User: The target is an aspartate racemase from Lactobacillales, possibly just one domain: MEHFFSIIGGMGTIATESYVRLINSRVKIKCDQDYLNYILVNDAQIPDRTAYIKDHTQPDFFPALRSDVLSQAQLKPDFFVMPCNTAHYYYNELASLTDVPFLHMMRIAIHNFIDNYPNEKRLD

The starting design is a 73-residue minibinder: NRYPGLSEEDEEKMDIAVGGYLELMTPKLYRRVMKKFRDFADREGGNVTEEKVDAAYDEIFPLMIEDDLEQRQ

The two are predicted to dock like this:
């Protein structure tokens, strides 16, 4: 699999499944080979993100994410995505682990919104 | 929508991979986040820097924490 992206998931497992279903439902295909190539890391052992963010005496979730990112980076994905809002608490630290692009999904969403809102105020 | 260091073909893959992310939010979180996006766009008038984007993200992050806590109840 020469071109693929890595999905750093499991935060939680059902939310990760919903994300994967959504992206696969969005691609227009004529055959199975038109689907996107990815490796899904469903790491259910990653400690609770909000618990640590609210109380630093709880288990830190960074070491598990660091391990998953470094392992996937060895496979040379085109980019990383991480479908968990609160896990972006560590975005800068995770992105610094590798030269593989690590997408900041909310910052991309802000840029996409602004690009579609250039000269006109919107109420929708 | 620019993705640093990627070709146009790879940008399409990234758009699809990222494009559904907002739709996975709860309806309440989505409305609050979209209000923040609209307020940001109105305030900046198309003069957007990375510092302003970072500030907009900082306003949104607490909403994500609040939503996660509410879903646990």
């Amino acid at each position: 699999m020469e071109h693929f992206f890595s999905i750093i998931g499991g935060m939680g497992t059902i939310a990760t499944e919903s994300y994967v279903r959504l992206i696969n439902s969005r691609v227009k295909i004529k055959c199975d080979q038109d689907y996107l190539n990815y490796i899904l890391v469903n790491d259910a052992q990653i400690p609770d993100r909000t618990a640590y963010i609210k109380d630093h005496t709880q288990p830190d979730f960074f070491p598990a994410l660091r391990s998953d990112v470094l392992s996937q980076a060895q496979l040379k994905p085109d980019f990383f995505v991480m479908p968990c809002n609160t896990a972006h608490y560590y975005y800068n630290e995770l992105a610094s682990l590798t030269d593989v692009p690590f997408l900041h999904m909310m910052r991309i969403a802000i840029h996409n919104f602004i690009d579609n809102y250039p000269n006109e105020k919107r109420l929708d | 929508n620019r993705y640093p260091g990627l070709s146009e073909e790879d940008e399409e893959k990234m758009d699809i991979a990222v494009g559904g992310y907002l739709e996975l939010m709860t309806p309440k979180l989505y409305r609050r986040v979209m209000k923040k996006f609209r307020d940001f766009a109105d305030r900046e008038g198309g003069n957007v820097t990375e510092e302003k984007v970072d500030a907009a993200y900082d306003e949104i992050f607490p909403l994500m924490i609040e939503d996660d806590l509410e879903q646990r109840q």

How does it sit?

Expert: Binder helix 1 lies against target Tyr19, Arg26 and Met105, and helix 2 covers target Ile110, Phe113 and Ile114. Helix 3 runs from target Arg107 past Tyr89 to Asp48. All structures and binding effects here are computed predictions, not measurements.

User: Any binding penalty from the binder mutations Leu24Phe and Asp68Asn?

Expert: Yes, a predicted penalty. In helix 1, Phe24 keeps target Ser18 and Tyr19 but loses Leu22, perhaps fitting less well. In helix 3, Asn68 removes a like charge near target Asp48 and still hydrogen-bonds to Thr50.

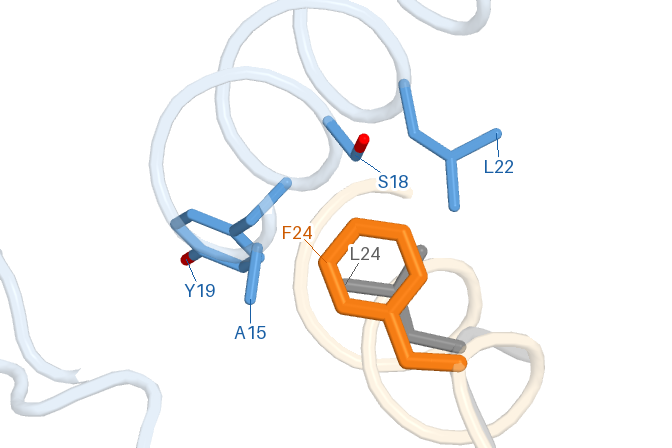
Leu24Phe beside target Ser18, Tyr19 and Leu22, with the old side chain gray, the new orange and target residues blue. Each close-up shows one of several predicted models, with close polar atoms joined by dashes; the text follows the consensus of the predictions, so the two can differ.

User: Would you keep or drop a candidate with Ala17Met and Asp42Pro?

Expert: Drop it; predicted binding suffers. Met17 reaches target Phe5, but Pro42 trades a hydrogen bond to target Tyr117 for contact with Ile114. Proline may also disturb helix 2.

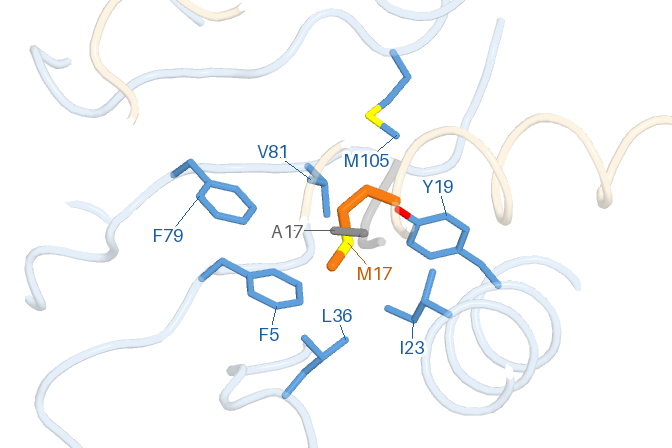
Ala17Met near target Phe5 and Tyr19.

User: Characterise the outcome of Met34Val with Asp42Asn.

Expert: Impaired binding is expected. Asn42 preserves the bond to target Tyr117, so suspicion falls on the shorter Val34, which leaves target Phe113 for Leu123.

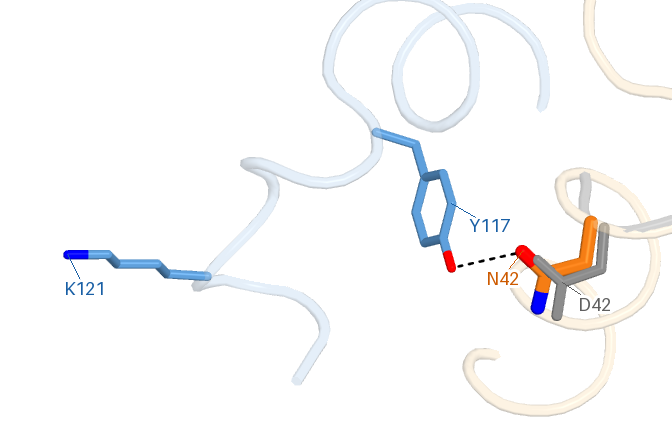
Asp42Asn beside target Tyr117 and Lys121.

User: Would Val33Pro with Arg38Ile bind better or worse than the running best?

Expert: Far worse, as modelled. Ile38 keeps target Phe113 and adds Tyr117, though binder Asp42 loses its hydrogen bond there. Position 33 hardly meets the target, so proline may act by disrupting helix 2.

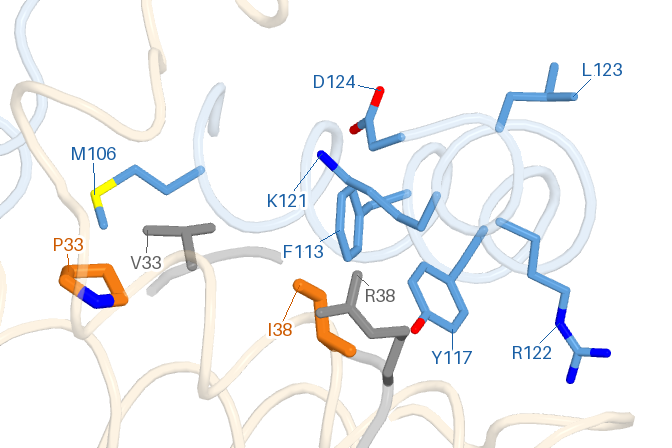
Arg38Ile and Val33Pro with target Met106, Phe113 and Tyr117.

User: Up, down or flat for Ala17Val with Tyr21Ile?

Expert: Predicted binding goes up, making this the running best. Val17 retains the backbone hydrogen bond to target Tyr19 and gains the hydrophobic Phe5, Leu36 and Val81. Ile21 gives up tyrosine's hydrogen bonds but still touches target Asn85 and Met105. The added packing may outweigh that loss, though neither mutation is tested alone.

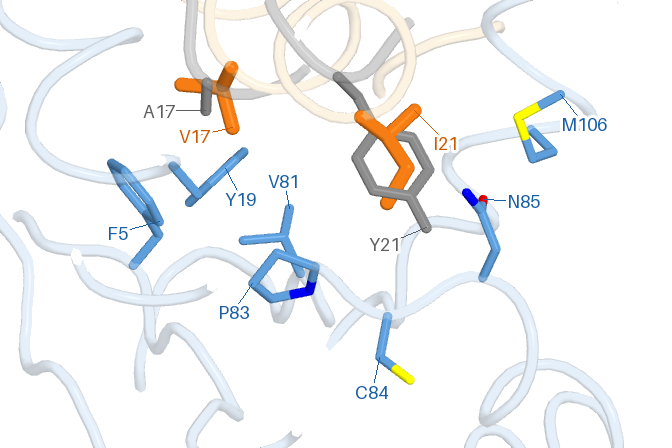
Tyr21Ile and Ala17Val among target Phe5, Val81 and Asn85.

User: Do Arg2Tyr, Phe37Lys and Ile65Val carry a penalty?

Expert: Yes, a large predicted one. Lys37 loses target Met106 and Ala109 and brings charge to a hydrophobic patch, a plausible cause. Tyr2 moves from target Asn112 to Ile108 and His111, while Val65 exchanges target Thr86 for Lys54.

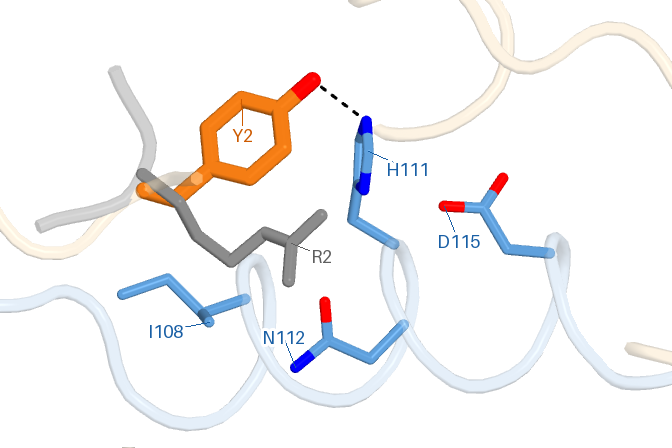
Arg2Tyr near target Ile108, His111 and Asn112.

User: Keep or drop Asp42Tyr with Val53Asn?

Expert: Drop it; modelled binding weakens. Tyr42 reaches target Lys121. Asn53, in helix 3, replaces packing against target Arg107, Ile110 and His111 with a hydrogen bond to Arg107's backbone, probably a poor trade.

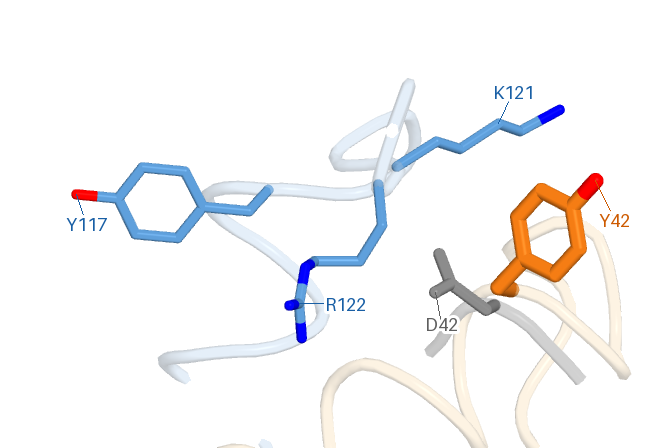
Asp42Tyr beside target Tyr117 and Lys121.

User: How would you characterise Phe61Tyr with Asp68Leu?

Expert: Severely impaired binding, by prediction. Phe61 rests against target Ile53, Thr86 and Tyr89, whereas tyrosine only grazes the surface, perhaps because its hydroxyl is awkward to accommodate. Leu68 swaps the hydrogen bond to target Thr50 for contact with Asn85 and Thr86.

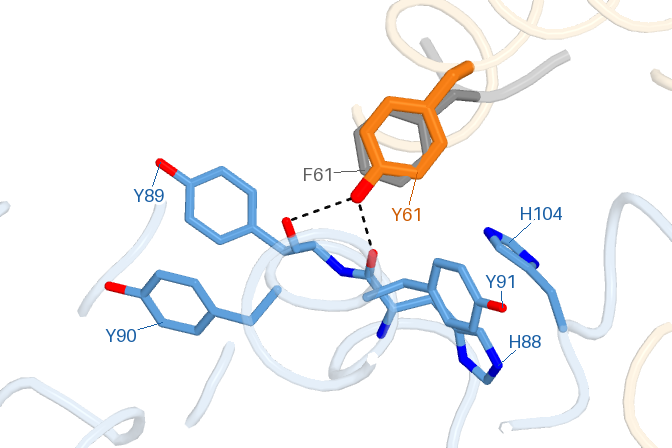
Phe61Tyr near target His88, Tyr89 and His104, with the old binder laid onto the new pose.

User: Better or worse with Ile16Val, Phe37His and Glu50Lys?

Expert: Much worse, the prediction says. Val16 loses target Val27, and the more polar His37 loses target Met106 and Ala109. Lys50 reverses a charge, removing the salt bridge to target Arg107. All three could contribute.

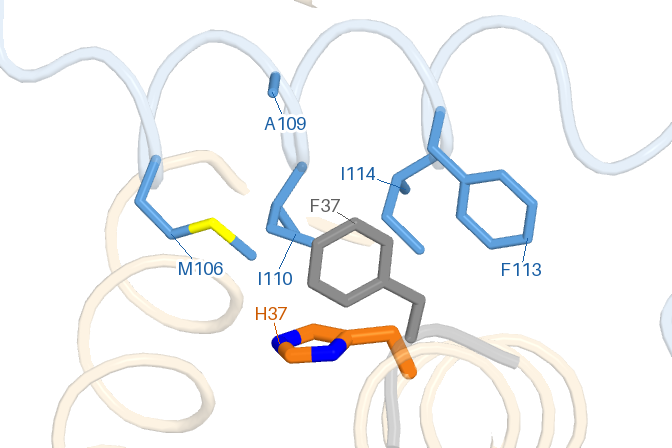
Phe37His among target Met106, Ala109, Ile110 and Phe113.

User: Up, down or flat for Tyr3His, Ala56Leu and Tyr57Trp?

Expert: Up, as computed, so this candidate becomes the running best. In helix 3, Leu56 settles against target Ile110, which alanine only brushes, and Trp57 adds target His88 to His104 and Met106. Loop residue His3 loses the hydrogen bond to target Asn112 and most contact with Ile108. The two larger side chains plausibly more than compensate.

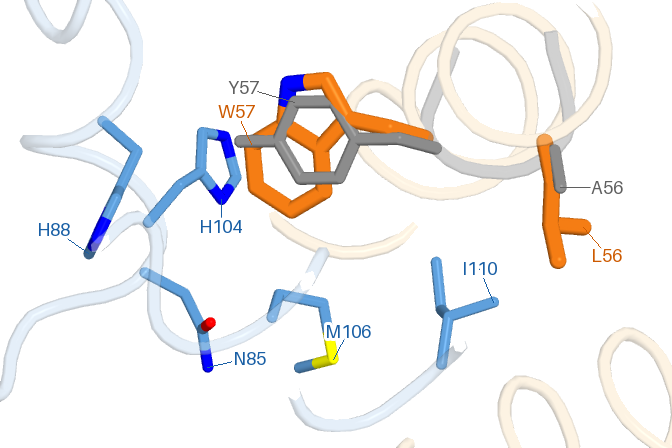
Tyr57Trp and Ala56Leu with target His88, His104 and Ile110.

User: Any penalty from Val17Met, Phe40Leu and Phe61Tyr?

Expert: Yes, one is predicted. Met17 exchanges target Leu36 for Phe79, and binder Lys13 loses its hold on target Val27 and Asp34. Leu40 keeps target Ile114. Tyr61 bonds to the backbone of target Thr86 but loses Ile53. The cost cannot be assigned to one mutation.

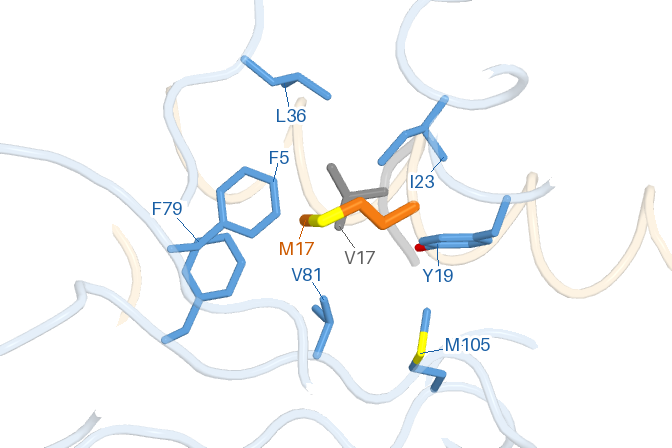
Val17Met among target Phe5, Leu36, Phe79 and Val81.

User: Would you keep Val53Asn, Phe61Thr and Asp68Gln?

Expert: Drop them; expected binding falls sharply. The small Thr61 loses all of phenylalanine's packing, a likely cost. Asn53 bonds to the backbone of target Arg107 but loses His111, and Gln68 merely skims target Thr50.

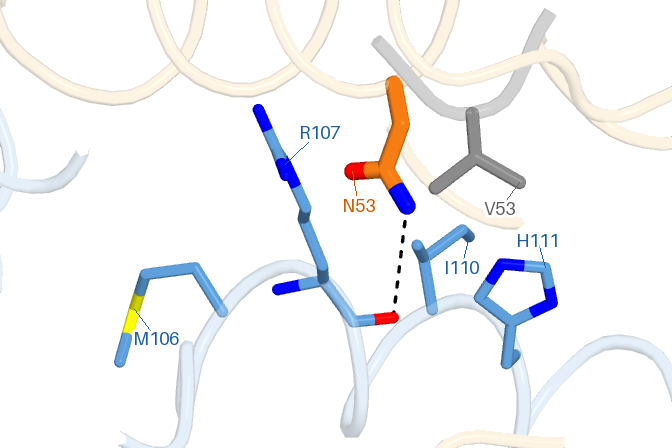
Val53Asn beside target Arg107, Ile110 and His111.

User: Characterise Val17Leu with Ile65Val.

Expert: Essentially unchanged predicted binding, so the running best stays. Leu17 keeps target Phe5 and trades Leu36 and Val81 for Ile23 and Phe79, apparently a comparable hydrophobic set. Val65 keeps target Lys54 but loses Ile53 and Thr86.

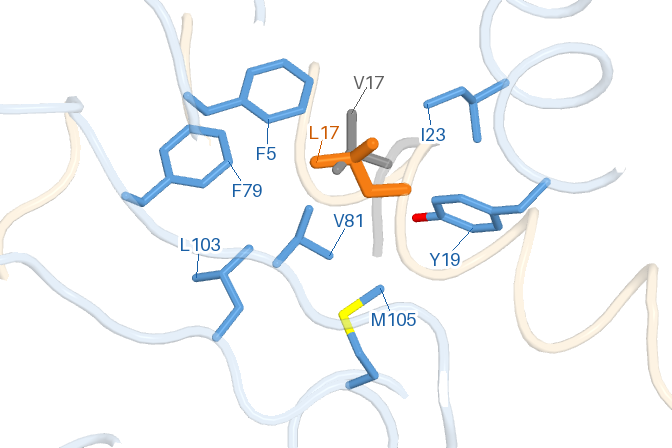
Val17Leu among target Phe5, Ile23 and Phe79.

User: Is Ile21Lys with Phe37Val better or worse?

Expert: Far worse in the prediction. Lys21 hydrogen-bonds to target Asn85 and the Pro83 backbone but leaves Met105, and burying its charge may be costly. Val37 keeps only target Phe113, losing Met106 and Ile110.

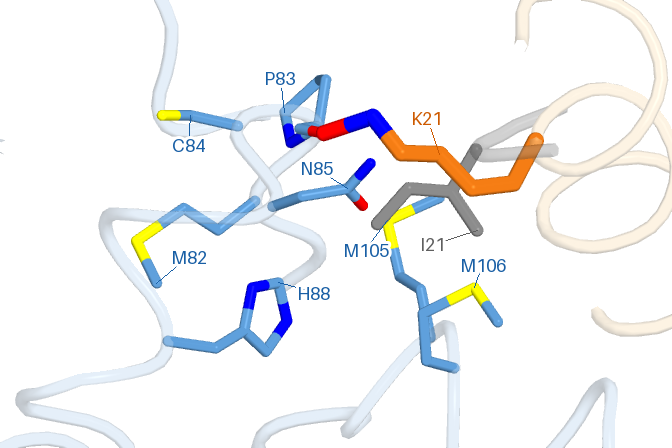
Ile21Lys near target Pro83, Asn85 and Met105.

User: Up, down or flat for Met14Lys with Thr26Ser?

Expert: Flat, as modelled, and neither is carried forward. Lys14, in helix 1, still touches target Phe79, presumably through its hydrocarbon stem. Loop position 26 has no lasting target contact either way.

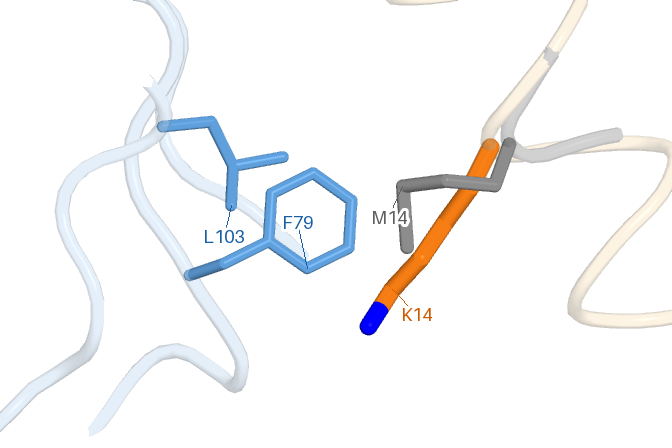
Met14Lys beside target Phe79 and Leu103.

User: Is there a penalty for Ile21Met with Met25Val?

Expert: Yes, computed binding weakens. Met21 adds target Tyr19, Pro83 and Cys84, while loop residue Val25 loses a faint touch on target Met106. Neighbouring contacts shift both ways and do not clearly explain the result.

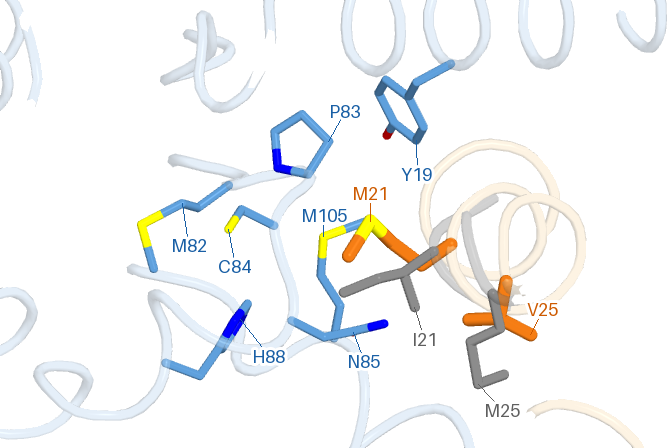
Ile21Met and Met25Val with target Tyr19, Pro83 and Asn85.

User: Keep or drop Phe37Ile with Leu69Met?

Expert: Either way; predicted binding hardly shifts, and the running best stands. Ile37 loses target Met106 but keeps a hydrophobic side chain on Ile110 and Phe113, which may suffice. Met69 retains target Thr50 and loses Lys54.

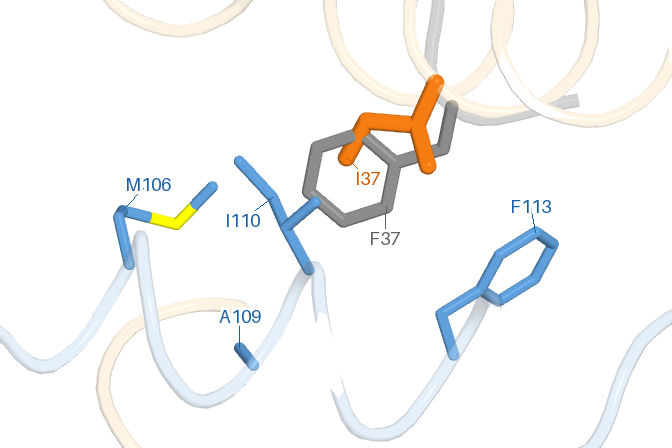
Phe37Ile near target Met106, Ile110 and Phe113.

User: Which design is best overall?

Expert: The one carrying Tyr3His, Ala17Val, Tyr21Ile, Ala56Leu and Tyr57Trp, predicted to bind far better than the start: NRHPGLSEEDEEKMDIVVGGILELMTPKLYRRVMKKFRDFADREGGNVTEEKVDALWDEIFPLMIEDDLEQRQ

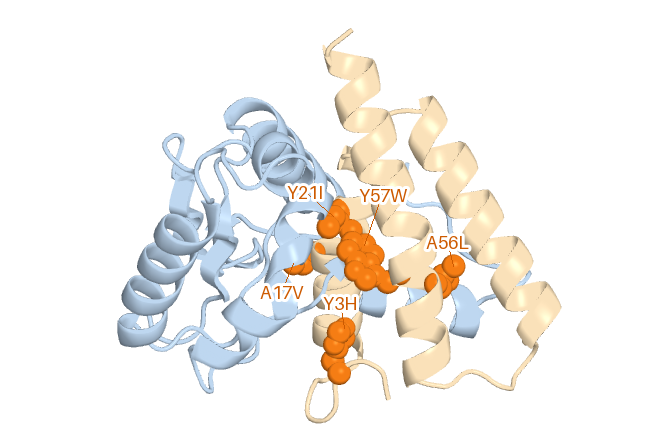
The final complex, target pale blue and binder pale orange, with side chains that differ from the start as orange spheres.

User: What does this target want from a binder?

Expert: The predictions favor well-fitted hydrophobic side chains, though the mutations come in groups, so each preference is an inference. In binder helix 1, they favor valine or perhaps leucine at 17, against target Phe5, with isoleucine at 21 against target Met105. In helix 2, position 37 suits phenylalanine or isoleucine over target Ile110 and Phe113.

In helix 3, they favor binder Val53, Leu56, Trp57 and Phe61 for packing, with Glu50 and Asp54 pairing with target Arg107, and binder Asp68 bonding to target Thr50.

They disfavor methionine at binder positions 17 or 21, lysine at 21 or 50, polar or small residues at 37, asparagine at 53, tyrosine or threonine at 61, and proline within helix 2.